Side-chain recognition between a minibinder and a putative DNA methyltransferase

The target was a putative DNA methyltransferase from unclassified Caudoviricetes, or possibly one domain of it: MGKRSNYKRKKRDLYHTPPEALTPVLRFLDPRTKFVEPCAGKAKLILGMEAHGHKCVEAYDIKPLKNNWRGIIRQCDVLDGDWKPKKSHDIIFTNPPWKRSILHPMIELFSDISPTWLLFDSNWANTLQSMQFASRLRAIVVVGRVRWFGGSGGMEDSSFFLFDRPKKNNVTKFYLPSGSLYR

The starting design was a minibinder of 91 residues: SSDEEDEAVFEAHLDRLESLLSEHNQIRSDSGDALTPEVRASLEELKRSAAESVAEFDARDAPEEAQEELFFYLDAIPAAEETTLRMAAAQ

The predicted pose of the binder on its target:
């Protein structure tokens, strides 16, 4: 590992999902998948997914960031009230807040609505707290170490997690990235 | 300072690439994934603009953080082209 601590931070927004993070999950998506992005941020996942032919039909964020996506990100705290997507869609797809007190309610909310792909910290799967979701967790797709822009603390191991409604005798499938494993 | 001027240039290029990618994705979707002259033109402009950004970032010795943001588009544009051709062939 090189000396990343020597890099100076820029004034840019430094904590975006890099584009290579999408590659491991693409093989699991049907062509022209319609998705809802409830934590859209700067719309980077939307732009990447749409470049692969998928379609974001609704997008939300509690505090939308400036971006050039041609759709509209609606300001909404999806955990507050009776939020539900209004349009027909195939999946919910997002990089949610990783804080557990926010993440866990989102897992339940989203996967009660539709199959839900979440991109977040791989280490979550190793915690006892994750076991409360064992009946929902259909798949773990390893992405590996993902460089968050800038800074010495920017490398995190990430995975895509597929959740759905609780299922009796659920078995979680574990998938390595296509062709390589990042560490 | 010159670092601030370079940063503004990098941000303008990244903003333009973001806008062009979003526009291409929308034009393709609006065409029903057909390979229309408008879809082709949007893809060619995106590729041309990316080449300009690569040249400018190189000329200004863009820092790693800026290069990583540019790299998003350098990956997404070939993906968009492949998607465009694949979906048109399925028509």
């Amino acid at each position: 590992m090189g000396k990343r601590s020597n890099y100076k931070r820029k004034k840019r927004d430094l904590y975006h999902t890099p584009p290579e993070a999408l590659t491991p999950v693409l093989r699991f998506l049907d062509p022209r998948t319609k998705f809802v992005e409830p934590c859209a941020g700067k719309a980077k996942l939307i732009l990447g997914m749409e470049a692969h032919g998928h379609k974001c039909v609704e997008a939300y964020d509690i505090k939308p960031l400036k971006n050039n996506w041609r759709g509209i990100i609606r300001q909404c705290d999806v955990l507050d009230g009776d939020w539900k997507p209004k349009k027909s869609h195939d999946i919910i797809f997002t990089n949610p807040p990783w804080k557990r007190s926010i993440l866990h309610p989102m897992i339940e909310l989203f996967s009660d609505i539709s199959p839900t792909w979440l991109l977040f910290d791989s280490n979550w799967a190793n915690t006892l707290q994750s076991m409360q979701f064992a009946s929902r967790l259909r798949a773990i797709v390893v992405v590996g170490r993902v460089r968050w822009f800038g800074g010495s603390g920017g490398m995190e191991d990430s995975s895509f997690f597929l959740f759905d409604r609780p299922k009796k005798n659920n078995v979680t499938k574990f998938y390595l990235p296509s062709g390589s494993l990042y560490r | 300072s010159s670092d601030e001027e370079d940063e503004a240039v990098f941000e303008a290029h990244l903003d333009r690439l973001e806008s062009l990618l979003s526009e291409h994705n929308q034009i393709r979707s609006d065409s029903g994934d057909a390979l229309t002259p408008e879809v082709r033109a949007s893809l060619e402009e995106l590729k041309r603009s990316a080449a300009e950004s690569v040249a400018e970032f190189d000329a200004r010795d863009a820092p790693e953080e800026a290069q990583e943001e540019l790299f998003f588009y350098l990956d997404a544009i070939p993906a968009a082209e492949e998607t465009t051709l694949r979906m048109a062939a399925a028509q």

The site centred on a helical stretch of the target bearing K44, L47, E50, A51 and H52, together with a loop bearing N68, W69 and R70. Binder helix 1 formed hydrogen bonds there, many to the target backbone. Helix 3 set F72 against target P19, K44 and L47, and A79 against target H52, while D33 in a binder loop paired with target R32. All structures and binding effects were computed, not measured, and may be mistaken.

Each round was made from and compared with the reference, the best design up to that point.

Round 1. Introducing L14D gave far looser predicted binding. Binder L14, in helix 1, had made no lasting contact with the target, yet the variant could not be placed reliably. The leucine may have supported the binder's own fold, a role poorly suited to aspartate, which is charged and a weak helix former. The starting design remained the reference.

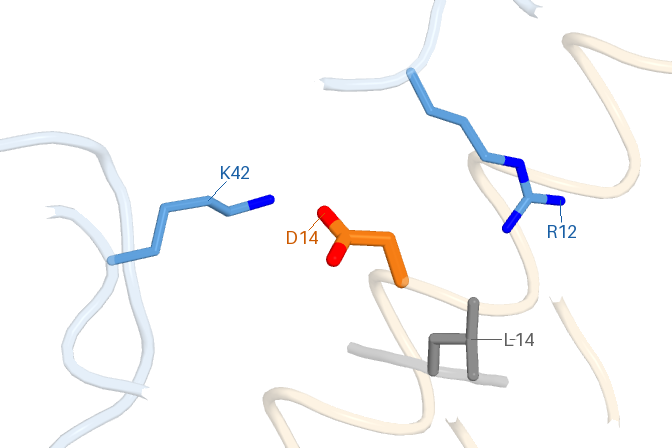
L14D is overlaid on the earlier pose, with the old side chain gray, the new one orange and target R12 and K42 blue. Throughout, dashed lines are the polar contacts of just the one model drawn; only those that persist from model to model count as bonds in the text.

Round 2. For the M87I variant, the computed verdict was an equivalent binder. In helix 3, the methionine had rested against target R32 and G53, whereas the shorter, branched isoleucine only grazed R32. That packing apparently contributed little. The mutation was not retained.

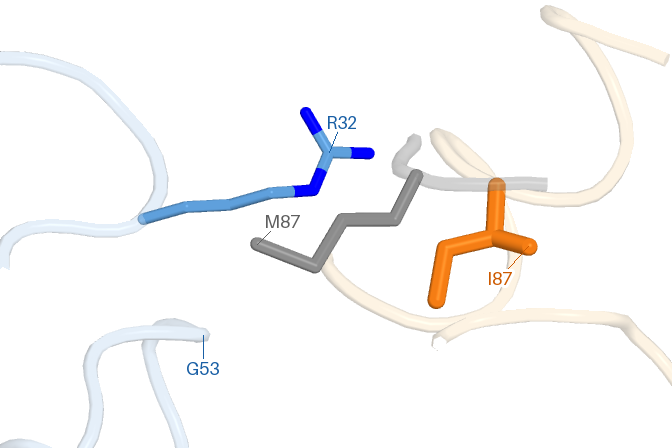
M87I is shown with target R32 and G53.

Round 3. Predicted binding by the variant carrying E7Q and N25E trailed far behind that of the reference. In helix 1, E7 had lacked a regular partner, while N25 had lain against target E50 and hydrogen-bonded to the backbone of target L47. No dependable arrangement emerged for the variant, which was dropped. Glutamate cannot donate a hydrogen bond as asparagine does and might repel E50, making N25E the likelier cause, although it was not tested alone.

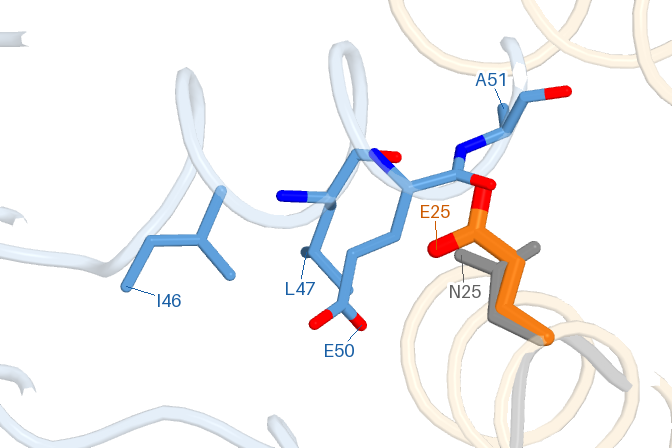
N25E is overlaid on the earlier pose beside target I46, L47, E50 and A51.

Round 4. With R28H and F71M, binding was predicted to be essentially untouched. Histidine in helix 1 gave up the arginine's hydrogen bond to the backbone of target E50, and methionine in helix 3 lost the phenylalanine's faint contact with target P19. The binder shifted, bringing its S22 against target R70 while drawing its S19 from target N68 and its M87 from target R32. The lost contacts seemed dispensable or compensated. Neither mutation was kept.

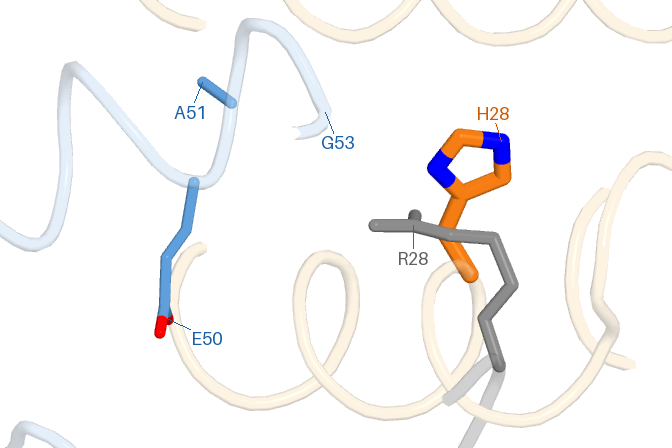
R28H is shown with target E50, A51 and G53.

Round 5. The form combining Q26W and R28H was predicted to perform far worse than the reference. In helix 1, Q26 had leaned on target R70 and R28 had bonded to the backbone of target E50. The variant had no trustworthy placement and was discarded. Since R28H had been tolerated in round 4, suspicion fell on the bulky tryptophan replacing a slender, polar glutamine, or on the combination.

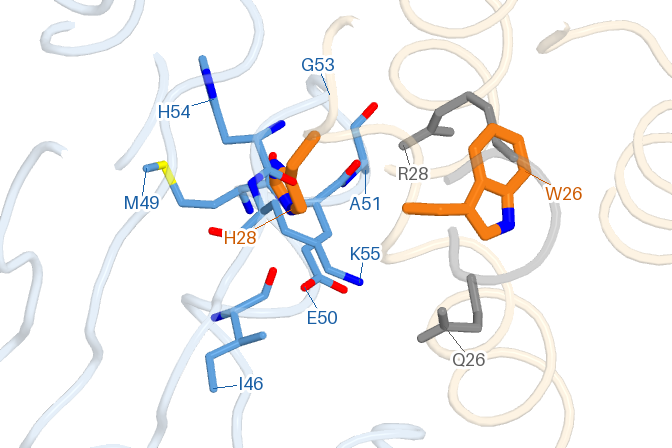
Q26W and R28H are overlaid on the earlier pose near target M49, E50, H54 and K55.

Round 6. The predicted consequence of D33E was greatly weakened binding. The aspartate in the binder loop had formed a salt bridge with target R32, and with glutamate the geometry of the complex became uncertain. Charge was conserved, so the added length or a change in loop conformation may have been responsible. D33 stayed.

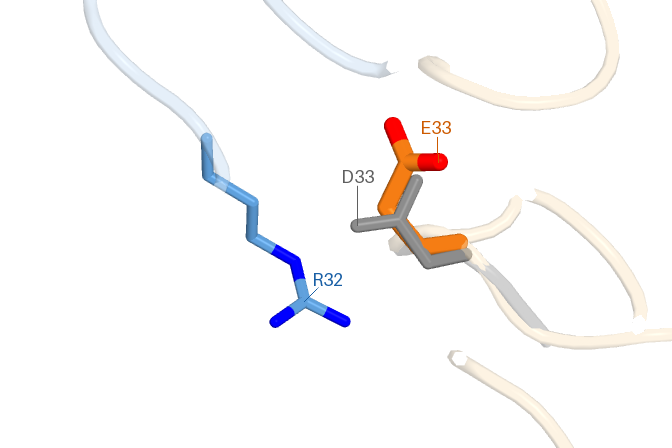
D33E is overlaid on the earlier pose beside target R32.

Round 7. Introducing A79I gave tighter predicted binding. Both residues, in helix 3, sat against target H52, but the binder settled differently with isoleucine. Its L21 now met target L47, while its A80 left target A51 and its D15 lost a backbone hydrogen bond to target N68. The larger nonpolar side chain plausibly covered the surface around H52 more fully. This variant became the reference.

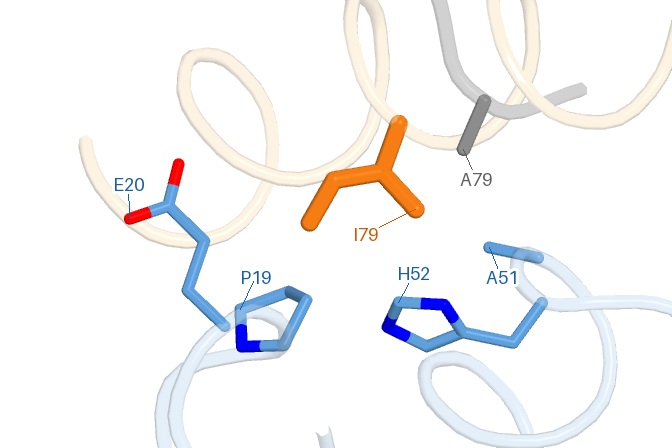
A79I is shown with target P19, E20, A51 and H52.

Round 8. For E65F with I79E, the computed verdict was a severely impaired binder. In helix 3, E65 had only skimmed target Y7, K8 and R9, while I79 had rested on target H52. The variant could not be positioned with any certainty and was set aside. Burying a carboxylate where a nonpolar group had helped would probably be costly, though a share for E65F could not be excluded.

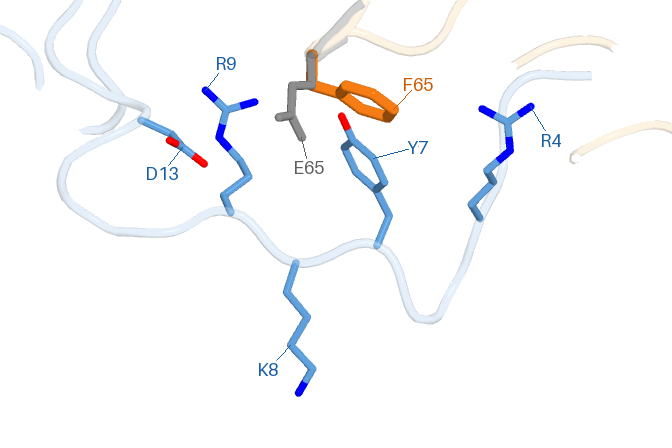
E65F is overlaid on the earlier pose near target Y7, K8 and R9.

Round 9. Predicted binding by the E7Y variant resembled that of the reference. Neither side chain at this helix 1 position held a persistent target contact. A shift separated binder L21 from target L47 and brought binder D75 near the like charge of target E20, without evident cost. The mutation was not kept, but the tolerance at position 7 strengthened the case against N25E in round 3.

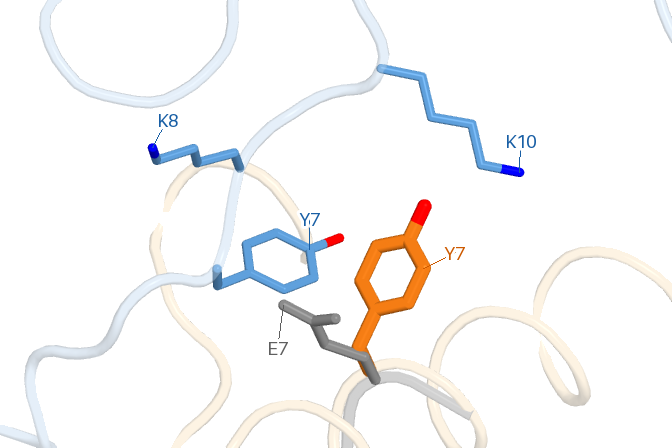
E7Y is shown near target Y7, K8 and K10, with the old binder overlaid on the new pose.

Round 10. With E68R and D75V, both in helix 3, binding was predicted to be compromised. E68 had just brushed target H16, and D75 had had no stable partner. In a shifted pose, the arginine lay against target W148 and the valine against target P19 and E20. The added packing did not explain the decline, which might have reflected the charge reversal or valine's modest helix propensity. The reference stood.

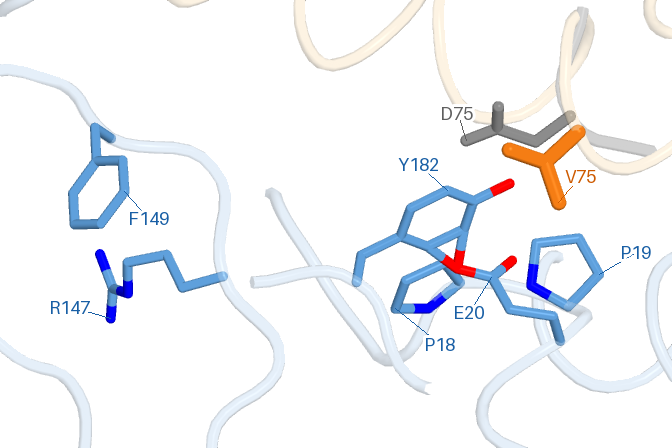
D75V is shown with target P18, P19, E20 and R147.

Round 11. The form carrying A76M and I79F was predicted to perform worse than the reference. In helix 3, methionine replaced a marginal contact with target A51 by packing against target P19, G48 and A51, and phenylalanine kept the contact with target H52. As the binder moved, its E18 gained a salt bridge to target K44, but its L21 left target L47 and its D75 approached the acidic target E20. Enlarging side chains on adjacent turns may have crowded the surface. Neither was carried forward.

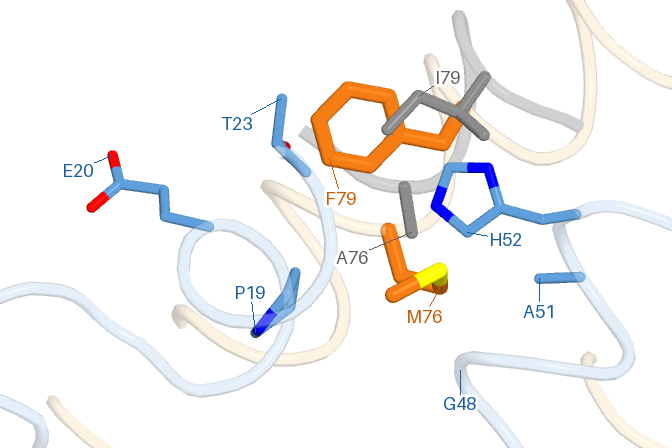
A76M and I79F are shown with target P19, G48, A51 and H52.

Round 12. The predicted consequence of D33G with D75T was strengthened binding. Glycine gave up the loop's salt bridge and scarcely reached target R32, but the backbone of neighbouring binder G32 now hydrogen-bonded to that arginine. In helix 3, threonine nestled against target P19 and E20, where aspartate had held no lasting contact. The pose shifted, with binder F72 meeting target P18 and binder A80 regaining target A51. A more pliable loop, removal of an acid near E20, or both could have accounted for the gain. This variant became the reference.

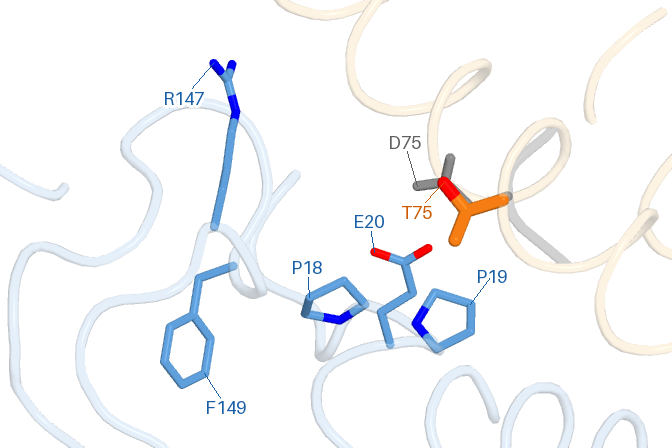
D75T is shown with target P18, P19, E20 and F149.

Round 13. Introducing F10Y left predicted binding steady. The phenylalanine in helix 1 had not engaged the target consistently, whereas tyrosine touched target Y7. This contact outside the centre of the site appeared to be worth little, and F10 was retained.

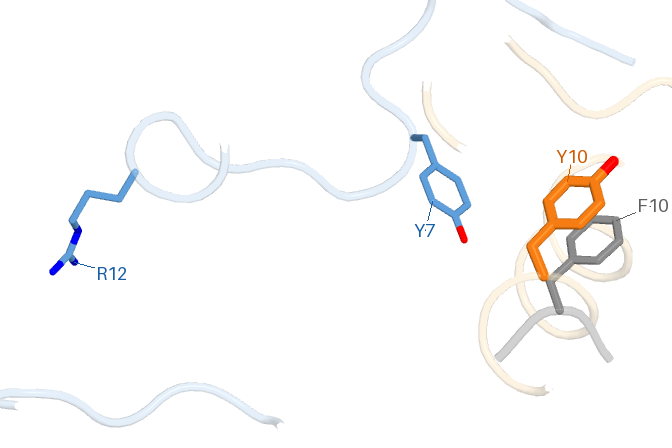
F10Y is shown with target Y7 and R12.

Round 14. For E18W with E68V, the computed verdict was a greatly impaired binder. In helix 1, E18 had formed a salt bridge with target K44 and hydrogen bonds to the backbone and side chain of target N68. Tryptophan offered only packing, against target K44, L47 and N68. In helix 3, valine met target F149 in place of the glutamate's contact with target G150 and hydrogen bond to the G151 backbone. Other binder residues gained hydrogen bonds to target N68, but binder L21, S22 and F72 lost packing. Loss of either glutamate's polar bonds could have contributed, and both mutations were dropped.

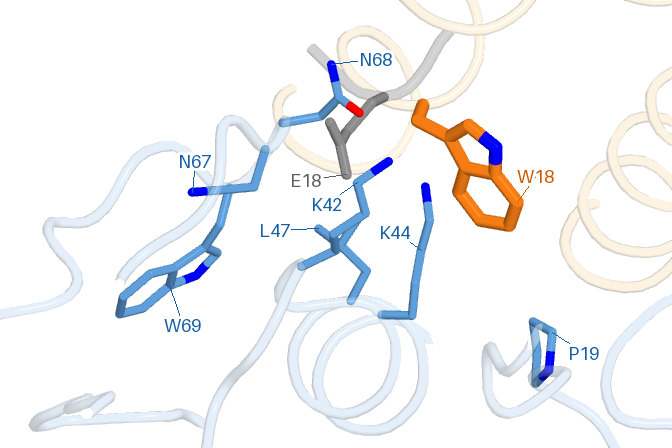
E18W is shown with target K44, L47, N67 and N68.

Round 15. Predicted binding by the variant with E68D and I79A trailed that of the reference. The shorter aspartate lost target G150 and G151 and made only glancing contact with target Y15. Further along helix 3, isoleucine had spanned target P19, A51 and H52, whereas alanine reached only H52. Binder L21 also left target L47, although binder R28 gained a bond to the backbone of target A51. The result agreed with round 7 but left the effect of E68D unresolved. The reference was unchanged.

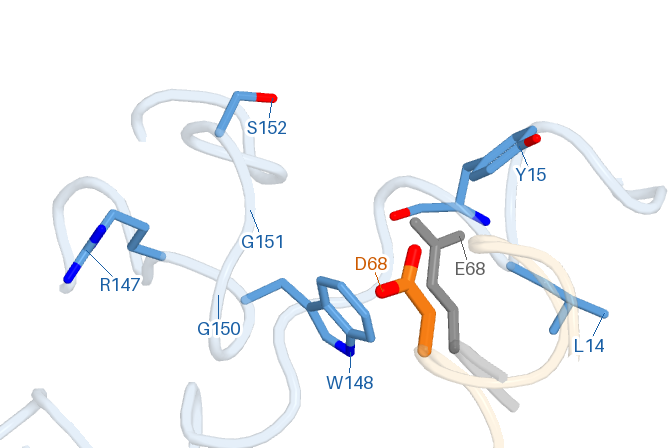
E68D is shown with target Y15, G150 and G151.

Round 16. With E18H, binding was predicted to be severely compromised. Histidine stayed well engaged from helix 1, hydrogen-bonding to the backbone of target K42, N68 and W69, but lacked the salt bridge to target K44 and the bond to the N68 side chain. Binder E69 paired with K44 instead, while binder Y73 lost its hydrogen bond to that lysine. Together with round 14, this suggested that other contacts could not replace a well-placed carboxylate. E18 was kept.

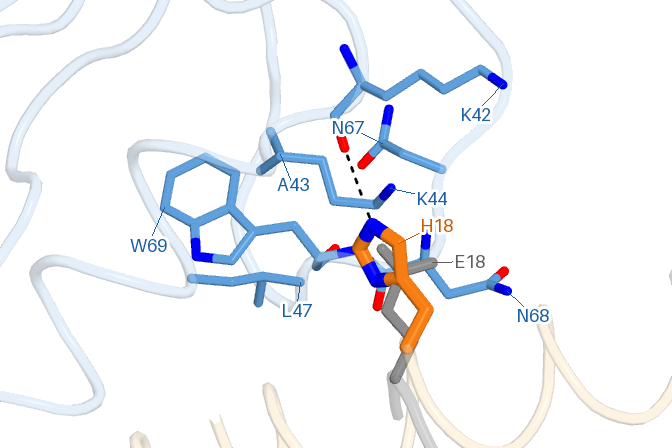
E18H is shown with target K42, K44, N68 and W69.

Round 17. The E69W form was predicted to perform far worse than the reference. E69, in helix 3, had no settled partner in the reference, while tryptophan lay against target L14 and H16, and binder R28 and T83 gained contacts with target A51. These changes did not explain the loss. Because the glutamate had paired with target R12 or K44 in other designs, a general attraction to nearby positive charge was one possibility. The mutation was discarded.

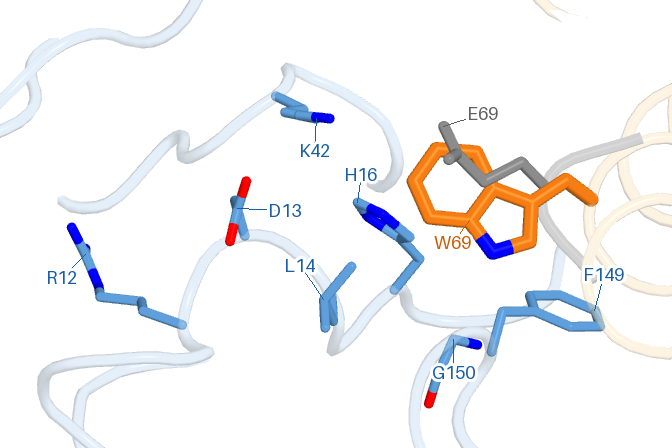
E69W is shown with target R12, L14, H16 and K42.

Round 18. The predicted consequence of E23L was preserved binding. Both side chains, in helix 1, lay along target R70, and binder Q26 moved its hydrogen bond from target K55 to R70. The charge at position 23 therefore seemed unnecessary. The mutation was not adopted.

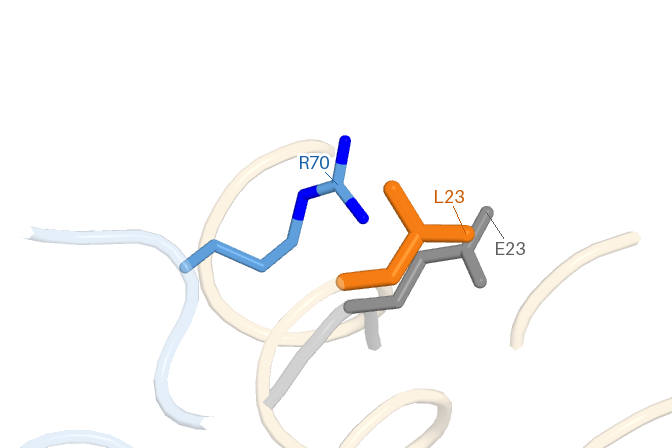
E23L is shown with target R70.

The highest-ranked design was that of round 12, which carried D33G, D75T and A79I and was predicted to bind far better than the start: SSDEEDEAVFEAHLDRLESLLSEHNQIRSDSGGALTPEVRASLEELKRSAAESVAEFDARDAPEEAQEELFFYLTAIPIAEETTLRMAAAQ

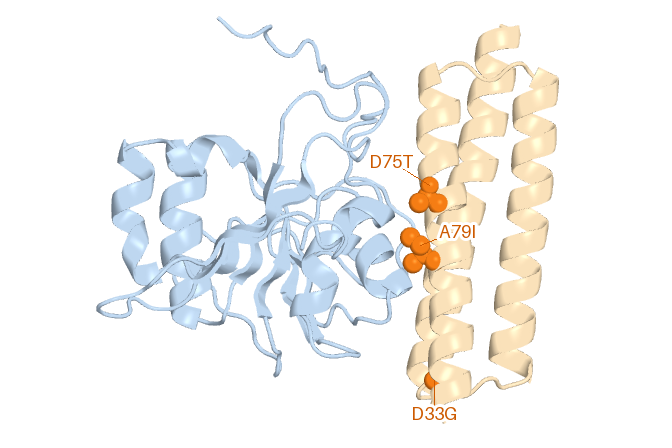
The whole final complex is shown with the target pale blue, the binder pale orange and the side chains that differ from the start as orange spheres.

On binder helix 1, the predictions favored glutamate at position 18, linking target K44 and N68. It was accompanied by binder D15, S22 and Q26 in polar contacts and by binder L21 against target L47. Aspartate at position 14 was strongly disfavored. Glutamate at 25 and tryptophan at 26 were also suspect, though tested only in pairs. In the binder loop, glycine at 33 was compatible with a backbone hydrogen bond to target R32, whereas glutamate was best avoided.

On helix 3, the predictions favored a largely uncharged face over target P19, L47, A51 and H52. Isoleucine at binder position 79 had the clearest support, and threonine at 75 was favored jointly with glycine at 33. Binder F72 and T83 completed this face but were never varied. Glutamate was best left at 69 and, less certainly, at 68, while positions 7, 10, 23 and 87 tolerated the single mutations tried. Overall, the predictions favored moderately sized side chains on the packing face and preservation of the key carboxylates, and disfavored replacing those acids with aromatic rings even when new contacts appeared.